# Substitutions in a minibinder against 7,8-dihydroneopterin aldolase

The target was 7,8-dihydroneopterin aldolase from Flavobacteriales.

Target sequence: MYKIYVENIRCYSYHGCLEEETVIGGNYVVDVVVDLENPKLSGNDDLKETIDYCDVTNVVKDVMKTPKKLIETVCETICDRILALSENIQKAEVSLTKIKPPIDGDVEKVKVVITKER

Starting binder sequence: GRKFKLDEPVSDKKLLEKAERAIIRLAKSRFELIDEAIEEAEETGDYEAGEKEVKRIIKSMYESTKIYADVYLEVKESQ

Predicted starting complex, target first:
Amino acid sequence: MYKIYVENIRCYSYHGCLEEETVIGGNYVVDVVVDLENPKLSGNDDLKETIDYCDVTNVVKDVMKTPKKLIETVCETICDRILALSENIQKAEVSLTKIKPPIDGDVEKVKVVITKER
Amino acid sequence: GRKFKLDEPVSDKKLLEKAERAIIRLAKSRFELIDEAIEEAEETGDYEAGEKEVKRIIKSMYESTKIYADVYLEVKESQ
Repeated sequence: MYKIYVENIRCYSYHGCLEEETVIGGNYVVDVVVDLENPKLSGNDDLKETIDYCDVTNVVKDVMKTPKKLIETVCETICDRILALSENIQKAEVSLTKIKPPIDGDVEKVKVVITKER
Repeated sequence: GRKFKLDEPVSDKKLLEKAERAIIRLAKSRFELIDEAIEEAEETGDYEAGEKEVKRIIKSMYESTKIYADVYLEVKESQ
């Protein structure tokens, strides 16, 4: 079992319930940790024997393009799509952070973390 | 951010209106927090803590409004 970390994926997206969020958008950061069972690597240095980090970032960017009211919904969708990339993925942990949300409190960021396992 | 790419384009008028309203609302809420910090300092006598809190709120005002100010200026510079 080994882990791949794809960290600090920066997105500009339009999630949320406030009009300034849905009309103007905001800054988000996504972190992904993937647990892979030890594949029996052939020693051929072949990308087919592991996951492609570009596939992870592409899933994140694709999901982040569709606005949702709840970032929990977005975060869960990313987890599902990451798990679907390979049968070898045993666990996906996704952290979705809304940077400087336009709320009345003195809040620097709001983060949701969702973990899904096979 | 410079890209306002969703499936629906947003007019300059709407961008300016929402940016201005967001800046005003966020600034107003931070001034209210400053008033509360001053009131608490007067009640407790801890003016050092009050000053630190006010400085933190001023930083929050800048940080929370910057994205909307940037959008406002970008739209105005493109007109």

All structures and outcomes here are computed predictions, and none was measured in the lab.

## I67→R

The starting design served as the first reference. Its I67, in helix 2, rested against target Y12. With arginine there, the mutant ranked about the same. R67 kept the Y12 contact, reached target G26 and hydrogen-bonded to the backbone of target G25. The cost of ordering a flexible, charged side chain may have offset these additions.

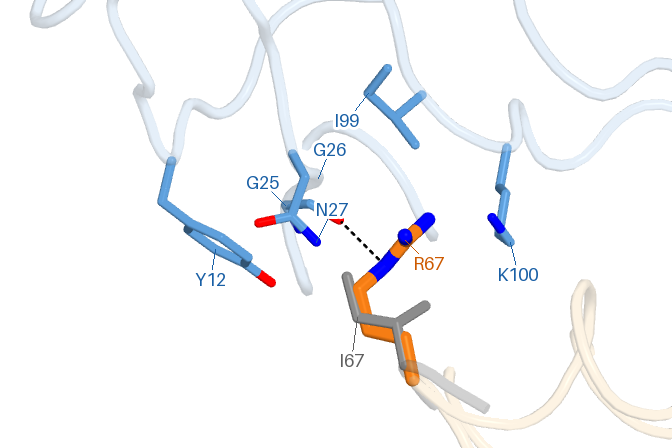
I67→R near target Y12, G25 and G26, with the old side chain in gray, the new one in orange and target residues in blue. Dashes in these pictures mark polar contacts in a single prediction; the discussion ignores those that don't recur across predictions.

## A19→M

Binder A19, in helix 1, only grazed target I24. Methionine made predicted binding weaker. The mutant could not be placed reliably on the target, so crowding by the longer side chain is only a plausible explanation.

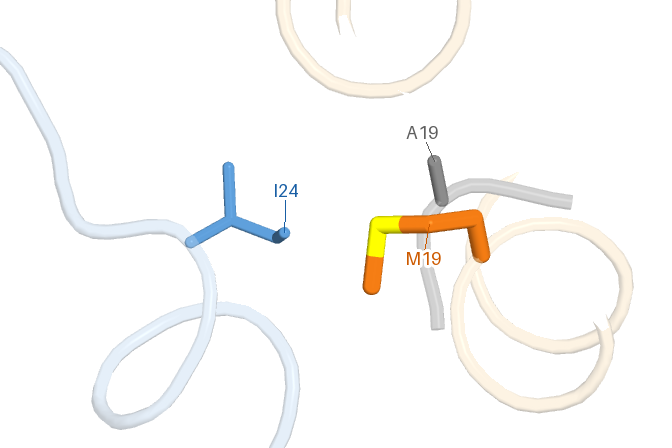
A19→M beside target I24.

## I67→Q

Glutamine replaced binder I67, the helix 2 residue lying against target Y12. Predicted binding was essentially unchanged. Q67 hydrogen-bonded to target Y12 and the G25 backbone, apparently an even trade for the hydrophobic contact. Isoleucine stayed in the reference.

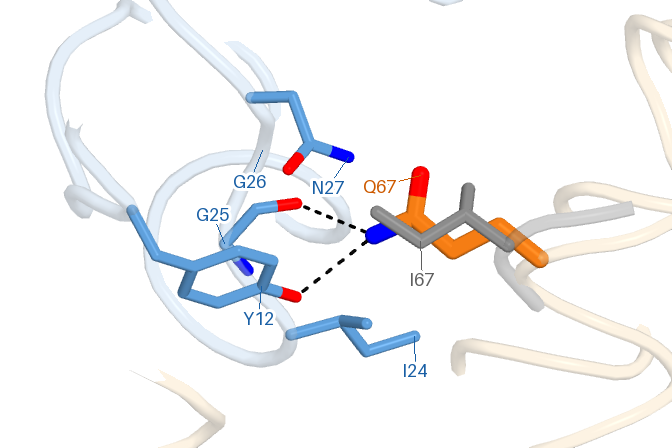
I67→Q with target Y12, I24 and G25.

## L6→V

This substitution shortened binder L6, a loop residue touching target Y14. The ranking hardly moved. V6 made no consistent contact with the target, which suggests that the leucine's contact had contributed little.

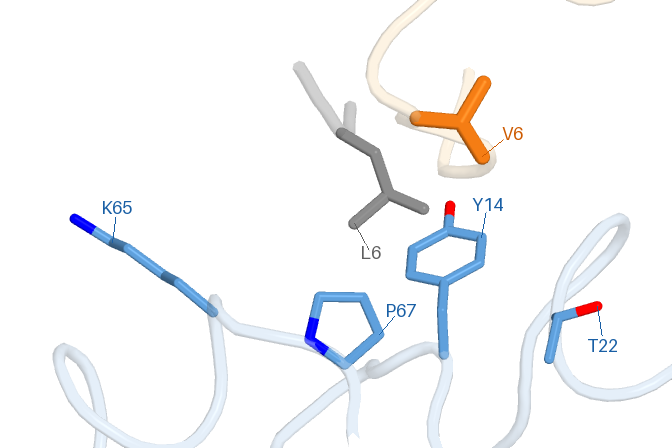
L6→V near target Y14, T22 and P67.

## Y68→H

Binder Y68, in helix 2, nestled against target E20, I24 and P102. Changing it to histidine brought a predicted loss, and the bound arrangement became uncertain. The smaller, more polar ring probably could not cover the same surface, particularly the nonpolar I24 and P102.

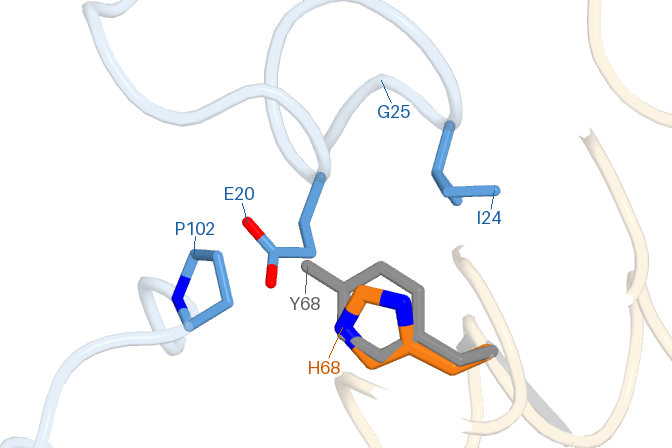
Y68→H among target E20, I24 and P102.

## A19→V

Valine added a branch to binder A19, at the fringe of target I24. The mutant ranked worse and gave no dependable binding geometry. Since methionine also lost ground, this helix 1 position may have room only for a very small side chain.

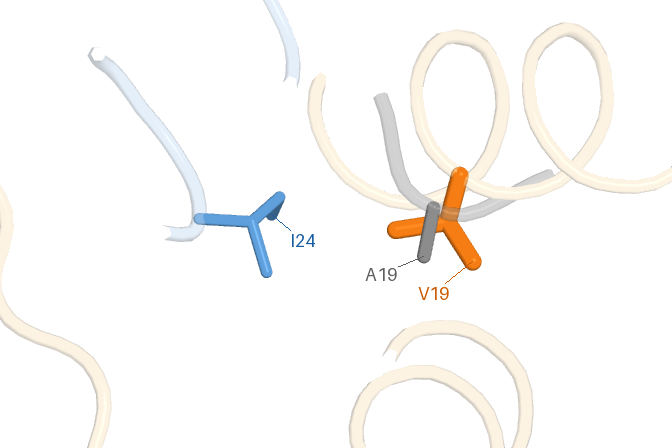
A19→V next to target I24.

## S29→Y

Tyrosine replaced binder S29, which sat in helix 1 against target D104. There was no clear predicted gain or loss. Y29 lay over target G105 and D106, while binder R30 gained a salt bridge to D106 but lost its hydrogen bonds to the target backbone at I103 and D104. These shifts may have cancelled out.

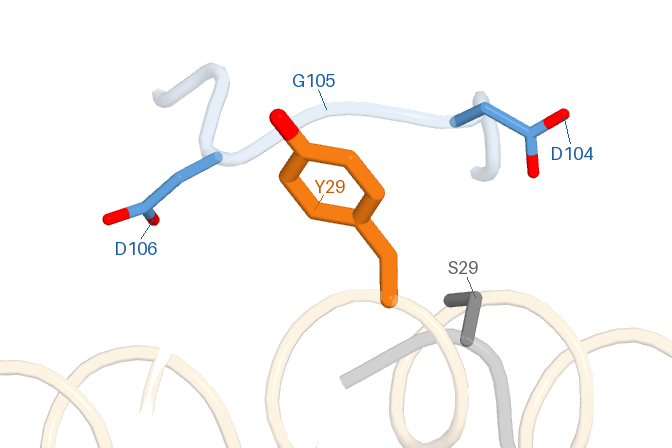
S29→Y alongside target D104, G105 and D106.

## E63→K

This substitution reversed the charge of binder E63, a helix 2 residue touching target K100 and close to the like-charged target E108. Predicted binding weakened, and no trustworthy placement emerged. Lysine might have relieved repulsion from E108 only to introduce it with K100.

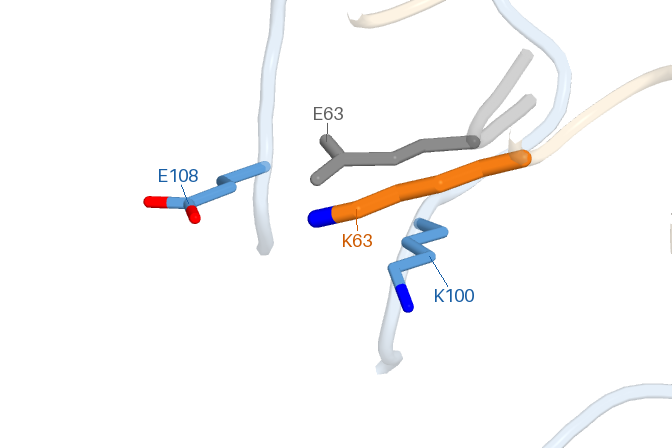
E63→K laid onto the earlier design's pose, with target K100 and E108.

## K18→I

Binder K18, in helix 1, formed a salt bridge with target E19 and leaned on target V23 and I24. The isoleucine mutant ranked far better and became the reference.

I18 fitted against target E19, E20, V23 and I24. Binder K14 took over the salt bridge to E19, and binder V10 and D7 reached target V23 and Y14, respectively. Some contacts from binder S29 and R30 to target I103 and D104 disappeared. A compact hydrophobic side chain probably suited the nonpolar patch on the target helix better than lysine did, especially with a neighbor supplying the charge pair.

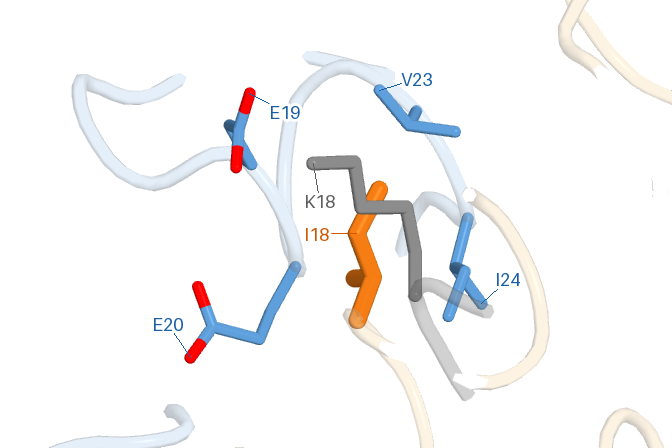
K18→I against target E19, E20, V23 and I24.

## E8→F

Phenylalanine replaced binder E8, a loop residue with no persistent target contact. The mutant ranked level with the reference and was not kept. F8 did not engage the target either, so its extra hydrophobic surface apparently went unused.

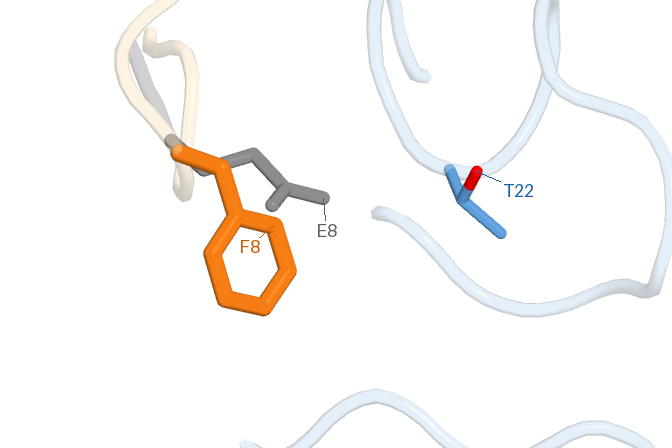
E8→F with target T22.

## I57→Y

Binder I57, in helix 2, had no regular partner on the target. Tyrosine produced a predicted gain and was carried forward alongside I18.

Y57 reached target D106. Nearby, binder L26 met target I103, binder S29 regained target D104, and binder R30 recovered its hydrogen bond to the I103 backbone while giving up a salt bridge to D106. The longer side chain may have bridged a gap and helped seat this target loop against both helices.

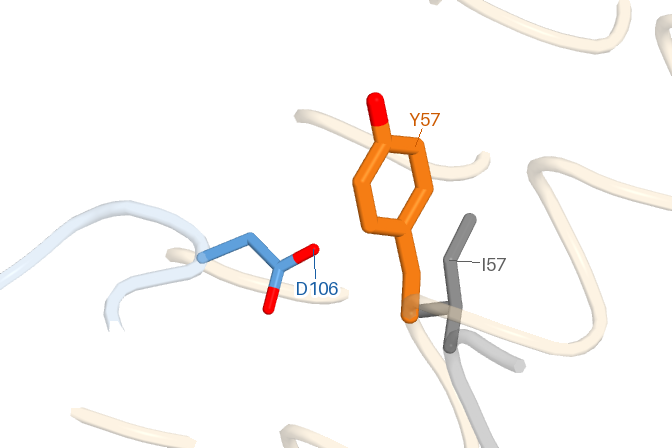
I57→Y beside target D106.

## A22→N

Asparagine replaced binder A22, which sat in helix 1 against target E20. This mutant ranked worse. N22 still touched E20, but binder E17 now lay near the like-charged target E19. Binder S29 and L33 lost contacts with target G105, although new hydrogen bonds formed to the backbone of target D104. The larger polar residue, also a poorer helix former, may have nudged the helix out of position.

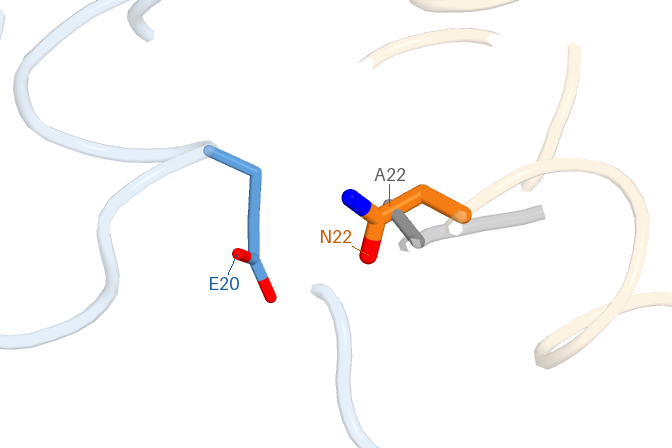
A22→N next to target E20.

## I18→L

Binder I18, in contact with target E19, E20, V23 and I24, was changed to its isomer leucine. The result was a predicted loss. L18 retained only E19 and V23, and binder R25 lost its salt bridge to target D104. Shape therefore seemed to matter as well as hydrophobicity, with isoleucine's branch near the backbone giving the closer fit.

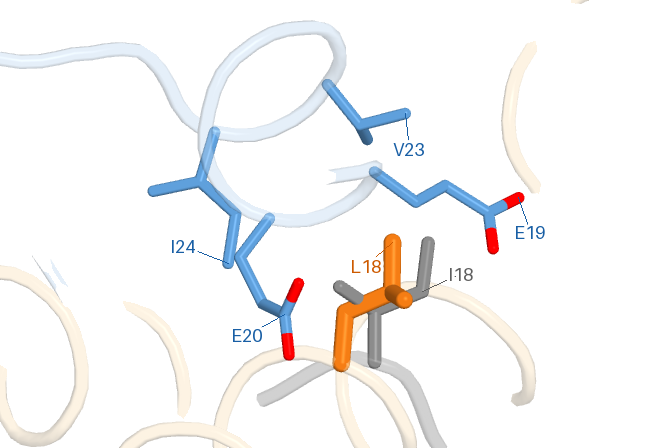
I18→L against target E19, E20, V23 and I24.

## K5→I

In the reference, binder loop residue K5 touched target Y14 and hydrogen-bonded to it through its own backbone. Isoleucine left predicted binding much as it was. I5 kept the packing without the hydrogen bond, so that bond was perhaps minor or offset by the more hydrophobic contact.

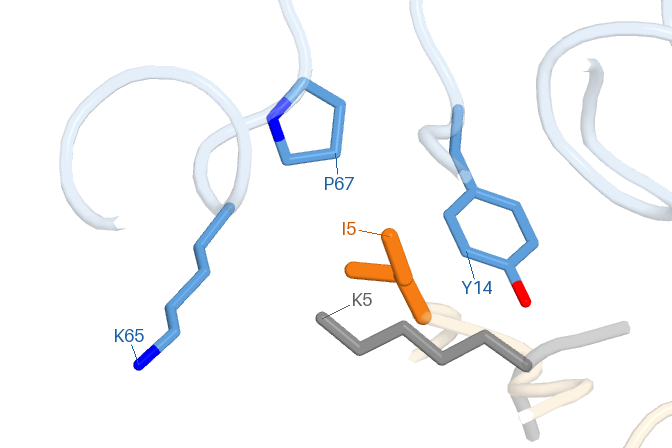
K5→I near target Y14, K65 and P67, with the old binder laid onto the new pose.

## F4→W

Tryptophan enlarged binder F4, a loop residue resting on target I24. The two designs ranked about equally. W4 touched the same residue, and the backbone of binder K3 gained a hydrogen bond to target Y14. Phenylalanine probably already covered the useful surface.

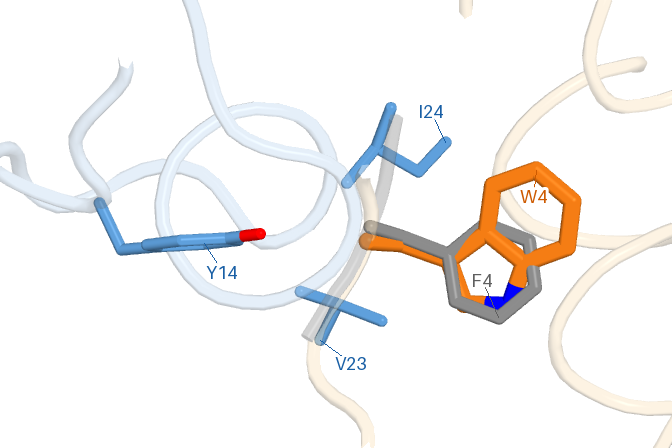
F4→W with target Y14, V23 and I24.

## D7→N

Asparagine removed the charge from binder D7, a loop residue that had no stable target contact in the current reference. Predicted binding was stronger, and this mutant became the reference.

N7 settled against target Y14 and V23, hydrogen-bonded to the backbone of target T22, and made a backbone-to-backbone hydrogen bond with V23. Binder L15 picked up target I24 as binder I18 released it. A neutral side chain is easier to shield from water than a carboxylate, which may have let the loop approach more closely.

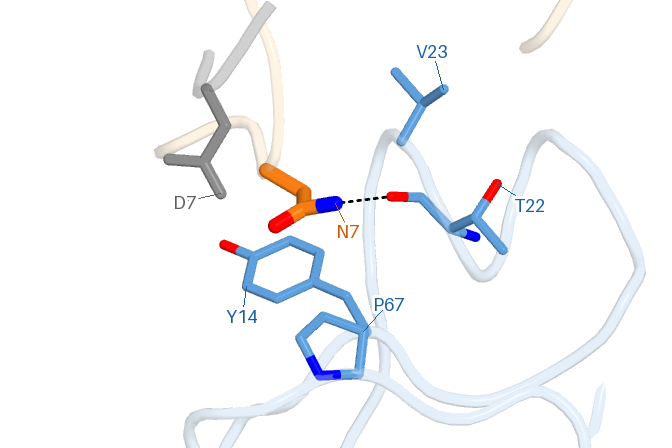
D7→N near target Y14, T22 and V23, with the old binder laid onto the new pose.

## N7→W

Tryptophan replaced binder N7, the loop residue contacting target Y14, T22 and V23. The ranking held about steady, and asparagine was retained. W7 lay against target Y14 and P67 and preserved the backbone pairing with V23, but not the bond to T22. What the two residues shared (neutrality, the Y14 contact and the backbone pairing) likely mattered more than size.

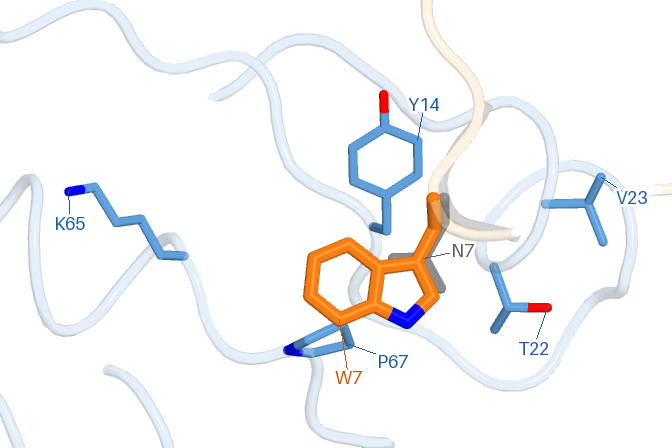
N7→W among target Y14, T22, V23 and P67.

## D7→N + K18→I + I57→Y

The best design overall combined these three substitutions. It ranked far better than the start, and its interface was predicted with confidence.

Final binder sequence: GRKFKLNEPVSDKKLLEIAERAIIRLAKSRFELIDEAIEEAEETGDYEAGEKEVKRYIKSMYESTKIYADVYLEVKESQ

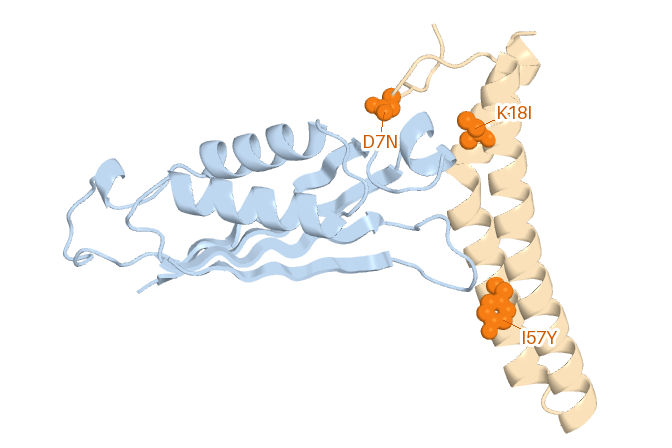
The whole final complex, with the target in pale blue, the binder in pale orange and side chains that differ from the start as orange spheres.

## What the predictions favored for this target

The largest predicted gain came at the target helix bearing E19, E20, V23 and I24. Here the predictions favored isoleucine at binder position 18, alanines at 19 and 22, and tyrosine at 68. Binder K14, R21 and R25 supplied salt bridges to the helix's glutamates, though none of them was varied.

On either side, the predictions favored a neutral residue at binder position 7, near target Y14 and V23, and tyrosine at binder position 57, reaching target D106. Binder positions 4, 5, 6, 8, 29 and 67 tolerated the substitutions tried without benefit.

The binder changes to avoid, according to the predictions, were enlarging A19 or A22, putting lysine or leucine at 18, returning to aspartate at 7, shrinking Y68 to histidine, and placing lysine at 63 beside target K100.